The target is a Glyoxalase/Bleomycin resistance protein/Dioxygenase superfamily protein from Oxalobacteraceae.

Target sequence: MHAWLKPAIPKLASLNIERSVVFFEHLGFERVLVEPTVAMVSRGPVDIHFWLTSDASVPRATGCRVNVDDIEALYQEYLALDVVHPDDLLGDKAWGKREFSILDIDGNVLTFAAAIPAAA

Starting binder, a 67-residue miniprotein: MTSAELLKWLAEKGRDEEVFKRLKRALAEGGVDEEKIKKARNRAQYYQLVLEALDEGKEEVVEKIRS

Every structure and every effect described here is computed, not measured: each effect rests on how favorably a structure prediction model rated the interface, and whether any of these designs really binds is unknown.

The first design made one change to the starting binder, Gln45Lys, and it was predicted to diminish binding severely. Gln45 sits on the binder's fourth helix, where it rested against the target's Leu103. The model could not place Lys45 with any confidence, so there are no new contacts to compare. A likely reason is that a charged lysine is a poorer partner for a greasy leucine than a neutral glutamine. The starting binder remained the current lead.

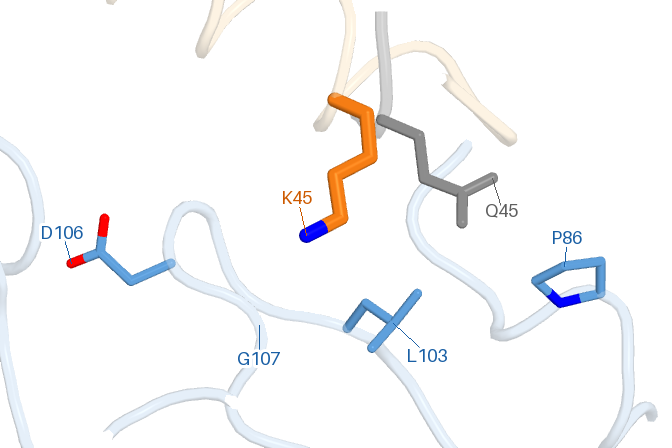
Close-up of Gln45Lys, with the old side chain in gray, the new one in orange and the target's Pro86, Leu103, Asp106 and Gly107 in blue. Only one of the repeated predictions is pictured each time, with dashes for its possible hydrogen bonds; the text counts only contacts that most of the models share.

The second design combined Leu7Ala on the first helix with Arg15Glu in the loop that follows it. Together they were predicted to be strongly deleterious. In the lead, Leu7 lay against four target residues, Arg19, Val22, Phe23 and Ile105, while Arg15 made only light contact with Ala80 and Leu81. Neither new side chain was placed reliably. Alanine offers much less greasy surface than leucine, which may explain part of the loss, but the two changes were not separated. The lead did not change.

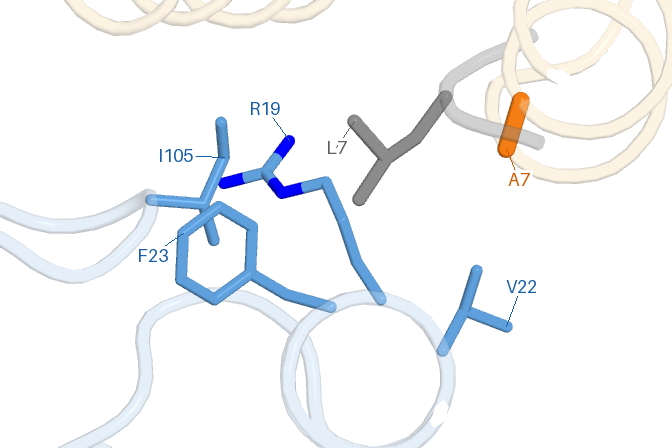
Close-up of Leu7Ala, laid onto the earlier design's pose, with the target's Arg19, Val22, Phe23 and Ile105.

The next design paired Leu7Ala with a different partner, Lys8Arg, also on the first helix. This pair too was predicted to impair binding badly. Lys8 had only brushed the target's Val22 and His26, and arginine keeps its positive charge, so the swap at position 8 was chemically mild. The smaller side chain at position 7 may therefore be the heavier burden, though this design cannot prove it, and the model gave no trustworthy position for either residue. The starting binder was kept.

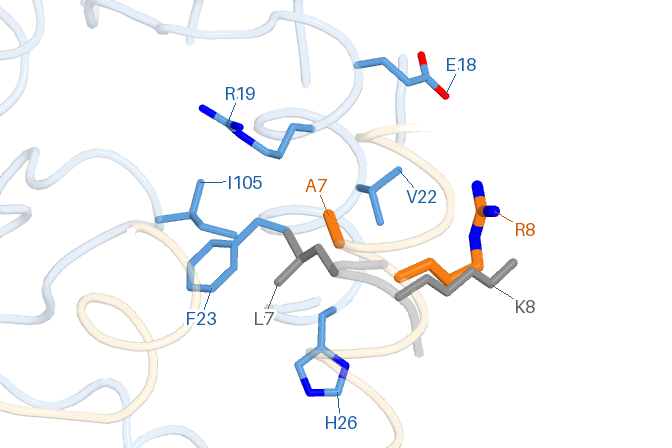
Close-up of Leu7Ala and Lys8Arg, with the target's Glu18, Arg19, Val22, Phe23, His26 and Ile105.

Then came Leu7Tyr alone, going larger at position 7 instead of smaller. It was predicted to diminish binding by a wide margin. The leucine's place among Arg19, Val22, Phe23 and Ile105 was not convincingly taken up by the tyrosine, whose pose stayed uncertain. Tyrosine is bulkier than leucine and carries a polar hydroxyl, and either feature could suit this mostly greasy patch less well. The lead stood.

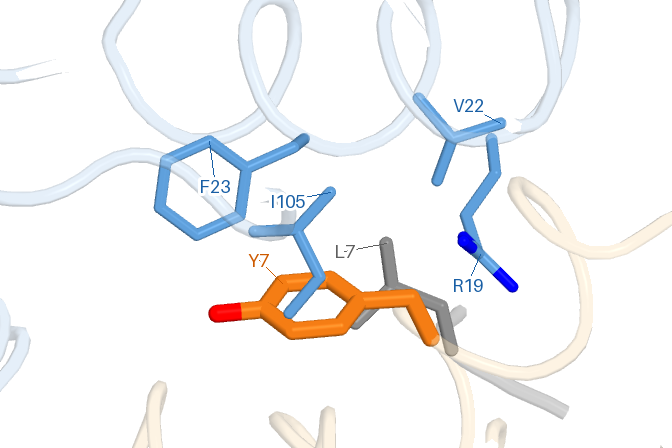
Close-up of Leu7Tyr, laid onto the earlier design's pose, with the target's Arg19, Val22, Phe23 and Ile105.

Ala44Val, on the fourth helix, was the single change in the following design, and it was predicted to boost binding strongly. Ala44 had touched only the target's Val83. Val44 still did, and it also reached Phe23 and Ile105. Nearby, the binder's Gln48 gained a hydrogen bond to the backbone of the target's Asp104, while Asn42 lost its contact with Asp82. The extra greasy surface, set among three greasy target residues, is the probable source of the gain. This design became the current lead, so Val44 was carried forward.

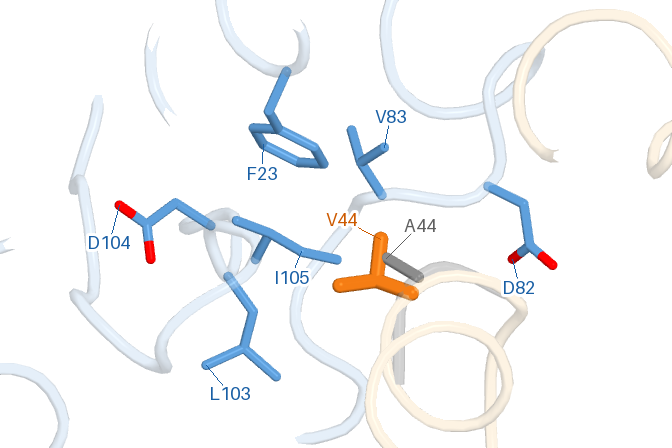
Close-up of Ala44Val, with the target's Phe23, Asp82, Val83, Leu103, Asp104 and Ile105.

Two changes were added next: Glu34Lys on the third helix and Gln48Arg on the fourth. The pair was predicted to improve binding plainly. Position 34 had no lasting contact with the target before or after. Gln48 had hydrogen-bonded to the backbone of Asp104 and Ile105 and rested on Ile105; Arg48 only grazed the stretch from Asp104 to Gly107. Asn42 regained its contact with Asp82. These contacts do not account for the gain, and the two changes were not tested apart. Both were kept in the new lead.

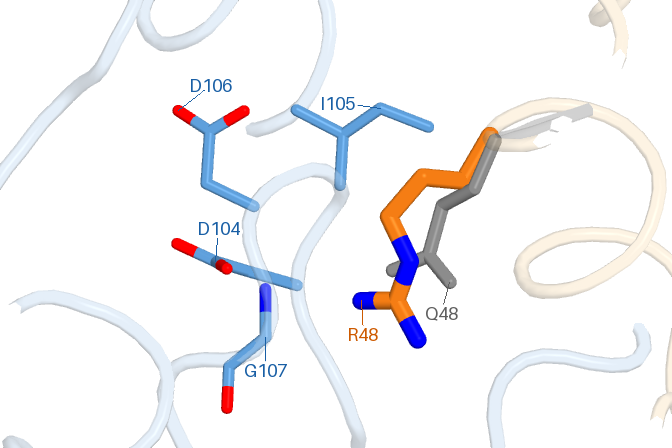
Close-up of Gln48Arg, with the target's Asp104, Ile105, Asp106 and Gly107.

Arg15Gln, in the loop after the first helix, was predicted to be beneficial, again by a plain margin. Arg15 had done little more than skim the target's Leu81, whereas Gln15 formed a hydrogen bond to that residue's backbone. Arg48 also settled against Ile105. Glutamine is neutral but still polar, so it can hydrogen-bond without bringing a charge to a spot beside Ala80 and Leu81, and that may be why it suited this edge better. Gln15 joined the current lead.

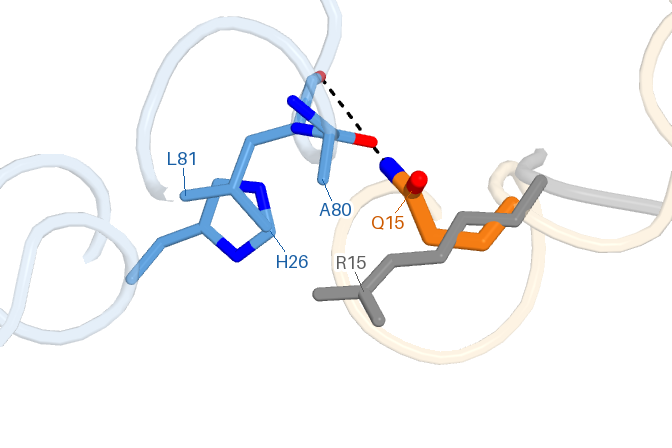
Close-up of Arg15Gln, with the target's His26, Ala80 and Leu81.

The next design carried Asn42Trp, in the loop leading into the fourth helix, and was predicted to be severely deleterious. Asn42 did two jobs in the lead: it lay against the target's Asp82, and its side chain hydrogen-bonded to the backbone of Val84. The model had no firm position for Trp42. A large aromatic side chain cannot easily stand in for a small polar one, which is the likeliest reason for the drop. The lead was unchanged.

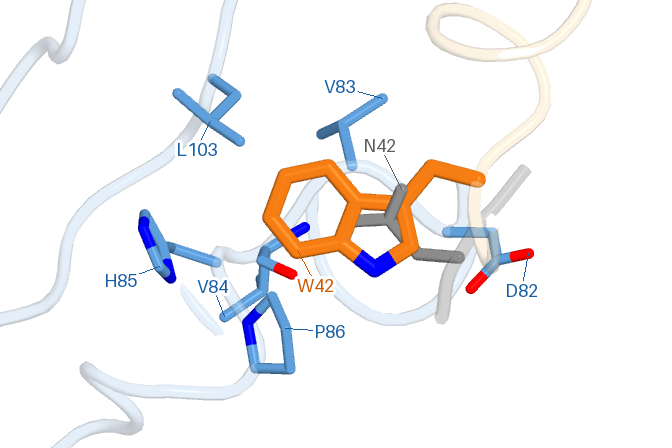
Close-up of Asn42Trp, with the target's Asp82, Val83, Val84, His85, Pro86 and Leu103.

Asn42Asp kept the size of the side chain almost the same but made it negative. It, too, was predicted to impair binding heavily. Asp42 had only slight contact with Asp82, Val84 and Pro86, and the hydrogen bond to Val84's backbone was gone. Its neighbors suffered as well: Arg43 lost a backbone-to-backbone hydrogen bond with Asp82, and Gln45 came away from Leu103. Repulsion between the new aspartate and the target's own Asp82 is a reasonable explanation. Asn42 stayed in the lead.

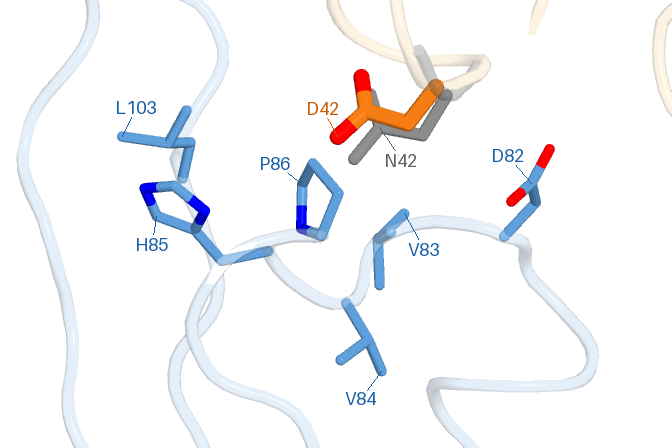
Close-up of Asn42Asp, with the target's Asp82, Val83, Val84, His85, Pro86 and Leu103.

Another design joined Arg48Asn with Asp55Leu, both on the fourth helix, and the combination was predicted to diminish binding greatly. Arg48 had been hydrogen-bonded to the backbone of Ile105 and resting on that residue, despite sitting near the target's Arg60, which has the same charge. Asp55 had formed a salt bridge with Arg19. Neither replacement was placed dependably. Asparagine is shorter than arginine and leucine cannot form a salt bridge, so either change could have contributed. Neither was adopted.

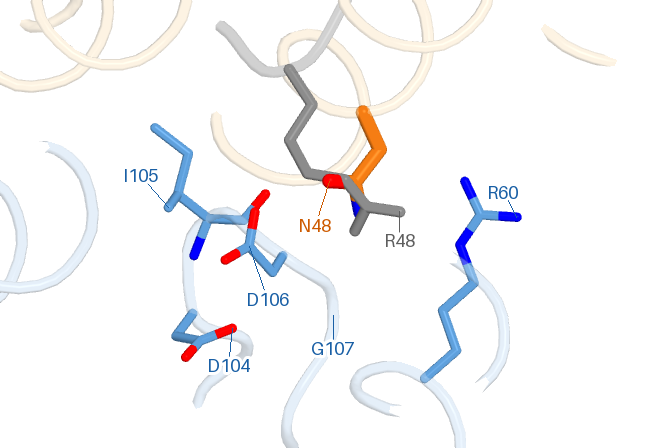
Close-up of Arg48Asn, with the target's Arg60, Asp104, Ile105, Asp106 and Gly107.

Position 42 was changed once more, this time by Asn42Ile, which was predicted to be strongly deleterious. Isoleucine has no polar group in its side chain, so it could not replace the hydrogen bond that Asn42 made to Val84's backbone, and it offers little to the charged Asp82. That is the simplest reading, although the model was unsure where Ile42 would sit. The lead kept its asparagine.

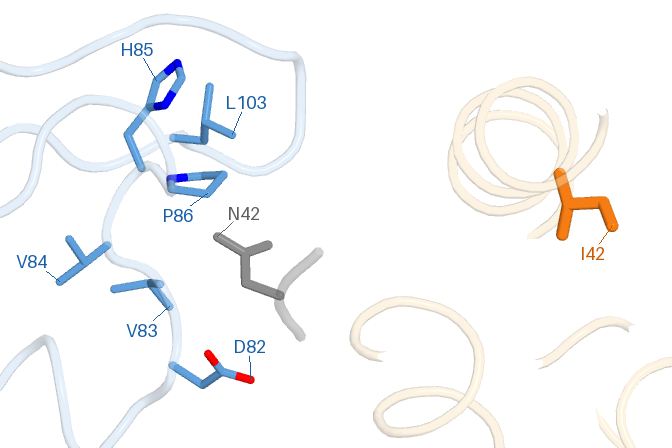
Close-up of Asn42Ile, laid onto the earlier design's pose, with the target's Asp82, Val83, Val84, His85, Pro86 and Leu103.

Val44Ile extended the greasy side chain at position 44 by one carbon. The change was predicted to impair binding, plainly though not drastically. Ile44 kept all three of valine's partners, Phe23, Val83 and Ile105. The losses lay around it: Arg43's backbone-to-backbone hydrogen bond with Asp82, Gln45's contact with Leu103 and Leu51's contact with Arg19. The added bulk may have been accommodated only at the expense of these neighbors. Val44 remained in the lead.

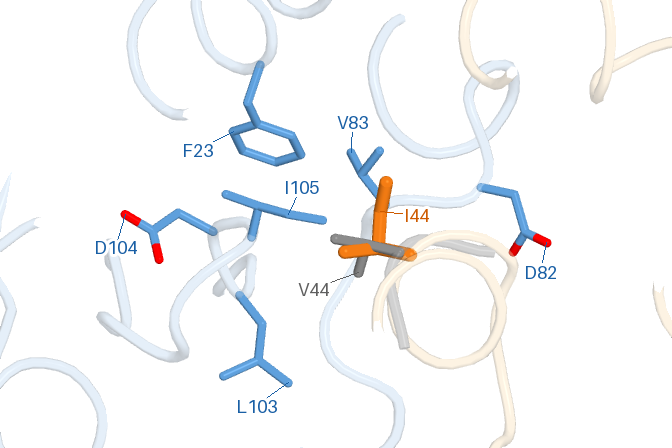
Close-up of Val44Ile, with the target's Phe23, Asp82, Val83, Leu103, Asp104 and Ile105.

The next design reversed the charge at position 48 with Arg48Glu, and it was predicted to diminish binding by a large amount. On charge alone this is surprising, since Glu48 formed a salt bridge with the target's Arg60, where Arg48 had faced a like charge. But the hydrogen bond to Ile105's backbone and the contact with Ile105 itself were no longer there. Losing them probably outweighed the new charge pair. Arg48 was retained.

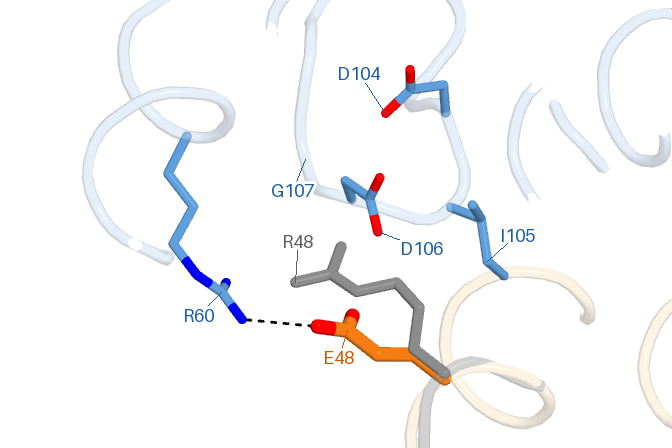
Close-up of Arg48Glu, with the target's Arg60, Asp104, Ile105, Asp106 and Gly107.

Asp55Ser, near the end of the interface on the fourth helix, was predicted to be neutral. The salt bridge between Asp55 and the target's Arg19 disappeared, and Ser55 made no lasting contact in its place. Arg48 meanwhile gained a contact with Asp106, which may have offset some of the loss. The charge pair at position 55 seems to have added little in the model's view. With no improvement to adopt, the lead kept Asp55.

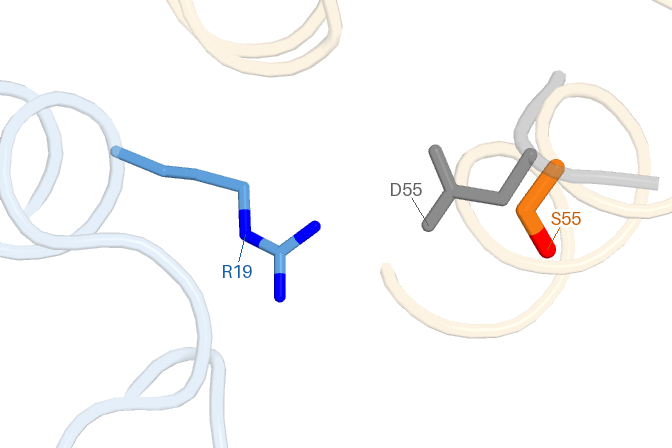
Close-up of Asp55Ser, with the target's Arg19.

Ser3Leu, at the start of the first helix, was predicted to be deleterious, and strongly so. Ser3 had made a hydrogen bond to the target's Arg19. Leucine's side chain cannot hydrogen-bond, and a greasy group has little to offer a charged arginine, so losing that polar link is the probable cause. No reliable placement of Leu3 was available to test the idea. Ser3 stayed.

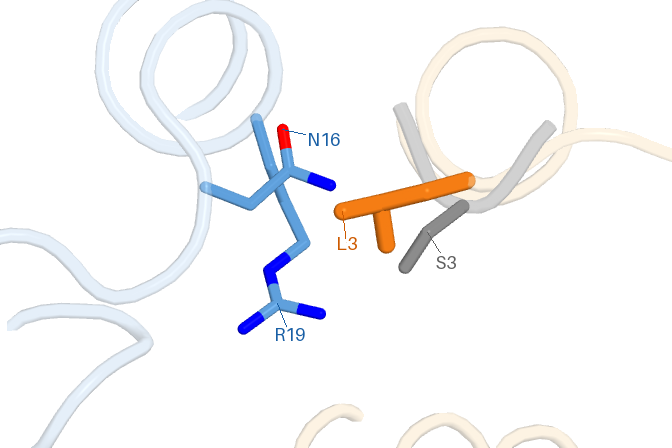
Close-up of Ser3Leu, laid onto the earlier design's pose, with the target's Asn16 and Arg19.

Leu7Tyr now returned, this time on the improved lead, and was again predicted to impair binding severely. Here the model did place the tyrosine, and it touched the same four residues as the leucine: Arg19, Val22, Phe23 and Ile105. What went missing was elsewhere: Ala11's contact with His26, Asn42's contact with Asp82 and Arg43's backbone-to-backbone hydrogen bond with Asp82. The larger ring may have fitted only by disturbing the surrounding interface. Leu7 was kept.

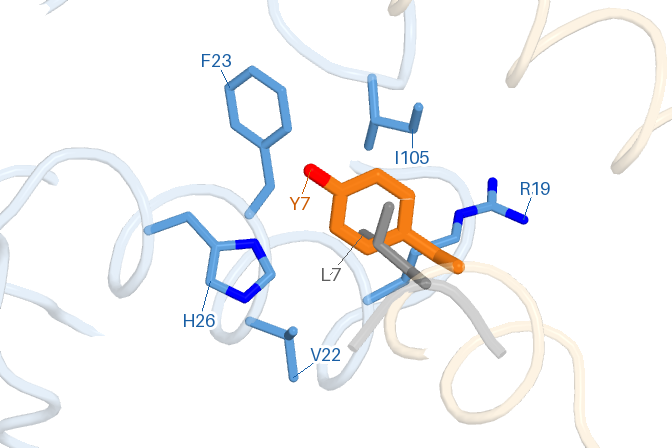
Close-up of Leu7Tyr on the improved lead, with the target's Arg19, Val22, Phe23, His26 and Ile105.

A further design combined Ala4Gly on the first helix with Leu51Thr on the fourth, and was predicted to diminish binding markedly. Ala4 had rested on Glu18 and Arg19; Gly4 made only faint contact with Glu18 and Val22. Thr51 gained a hydrogen bond to Arg19 but gave up Leu51's contact with Ile105. Ser3 lost its hydrogen bond to Arg19, and Asn42's moved from the backbone of Val84 to that of Val83. Both changes removed greasy surface, a plausible shared cause, but their shares are unknown. Neither was carried forward.

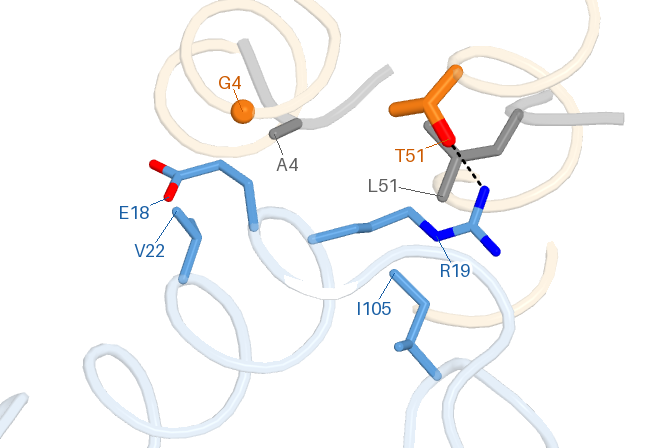
Close-up of Ala4Gly and Leu51Thr, with the target's Glu18, Arg19, Val22 and Ile105.

Ala4Trp went the other way at position 4, and it was predicted to be severely deleterious. The small alanine had lain against Glu18 and Arg19. Tryptophan is far larger, and there may simply be no room for it so close to the target, though its position was too uncertain to confirm this. The lead still had Ala4.

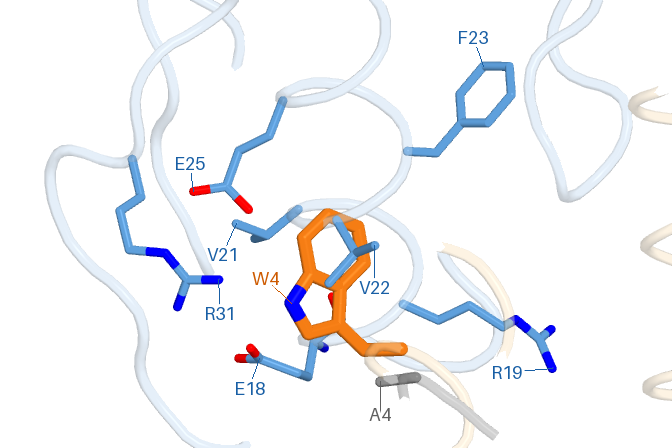
Close-up of Ala4Trp, laid onto the earlier design's pose, with the target's Glu18, Arg19, Val21, Val22, Phe23, Glu25 and Arg31.

The last design paired Arg41Leu, in the loop before the fourth helix, with Val44Gln. Together they were predicted to impair binding heavily. Arg41 had formed a salt bridge with the target's Asp87 and rested on Pro86, while Val44 sat among Phe23, Val83 and Ile105. Leucine cannot pair with Asp87, and glutamine puts a polar group among greasy residues, so both swaps look unfavorable. Their effects cannot be divided, and neither new side chain was confidently positioned.

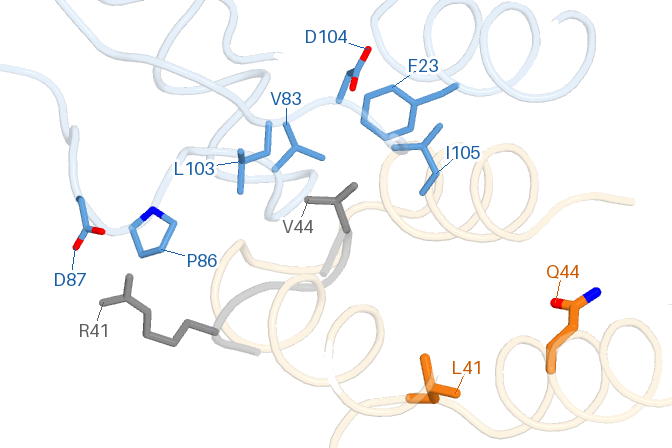
Close-up of Arg41Leu and Val44Gln, laid onto the earlier design's pose, with the target's Phe23, Val83, Pro86, Asp87, Leu103, Asp104 and Ile105.

The overall best was therefore the lead that had stood since Arg15Gln. It differs from the starting binder by Gln15, Lys34, Val44 and Arg48, and its predicted binding is far better.

Final binder: MTSAELLKWLAEKGQDEEVFKRLKRALAEGGVDKEKIKKARNRVQYYRLVLEALDEGKEEVVEKIRS

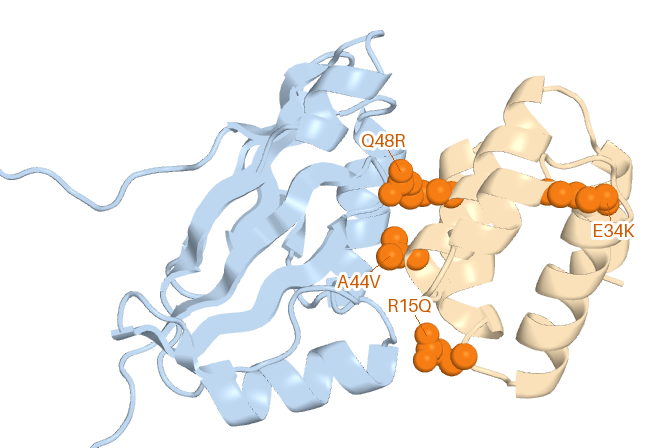
The whole final complex, with the target in pale blue, the binder in pale orange and the side chains that differ from the start as orange spheres.

What the predictions favor for this target is a greasy core with polar contacts around it. The core is formed by the target's Val22, Phe23, Val83 and Ile105. Position 44 wants a mid-sized greasy side chain: valine was favored over both alanine and the slightly larger isoleucine. Position 7 wants leucine, since tyrosine failed twice in the predictions, and alanine fared badly in both pairs that included it. Leu51 also touches Ile105, but it was tested only alongside a change at position 4.

Around the core, the demands are more exact. Position 42 calls for asparagine, small, polar and uncharged, beside Asp82 and the backbone of Val84; aspartate, isoleucine and tryptophan were all strongly disfavored. Ser3 suits Arg19 better than leucine does, and Gln45 suits Leu103 better than lysine does. At position 15, neutral glutamine was preferred to arginine. Position 48 favors a long side chain that can hold on to Ile105 and its backbone. Arginine did well there, although it arrived together with Lys34, and a salt bridge to Arg60 did not rescue glutamate. Position 4 should stay small, as tryptophan was strongly disfavored; glycine may be too small, but it was never tried alone. Arg41 is probably worth keeping for Asp87, with the same caution. Position 55 is more forgiving, at least toward serine.

The things to avoid are bulk where the fit is already close, negative charge near Asp82, and the exchange of a well-placed hydrogen bond for greasy surface. A new contact is not enough by itself if the residues around it lose theirs.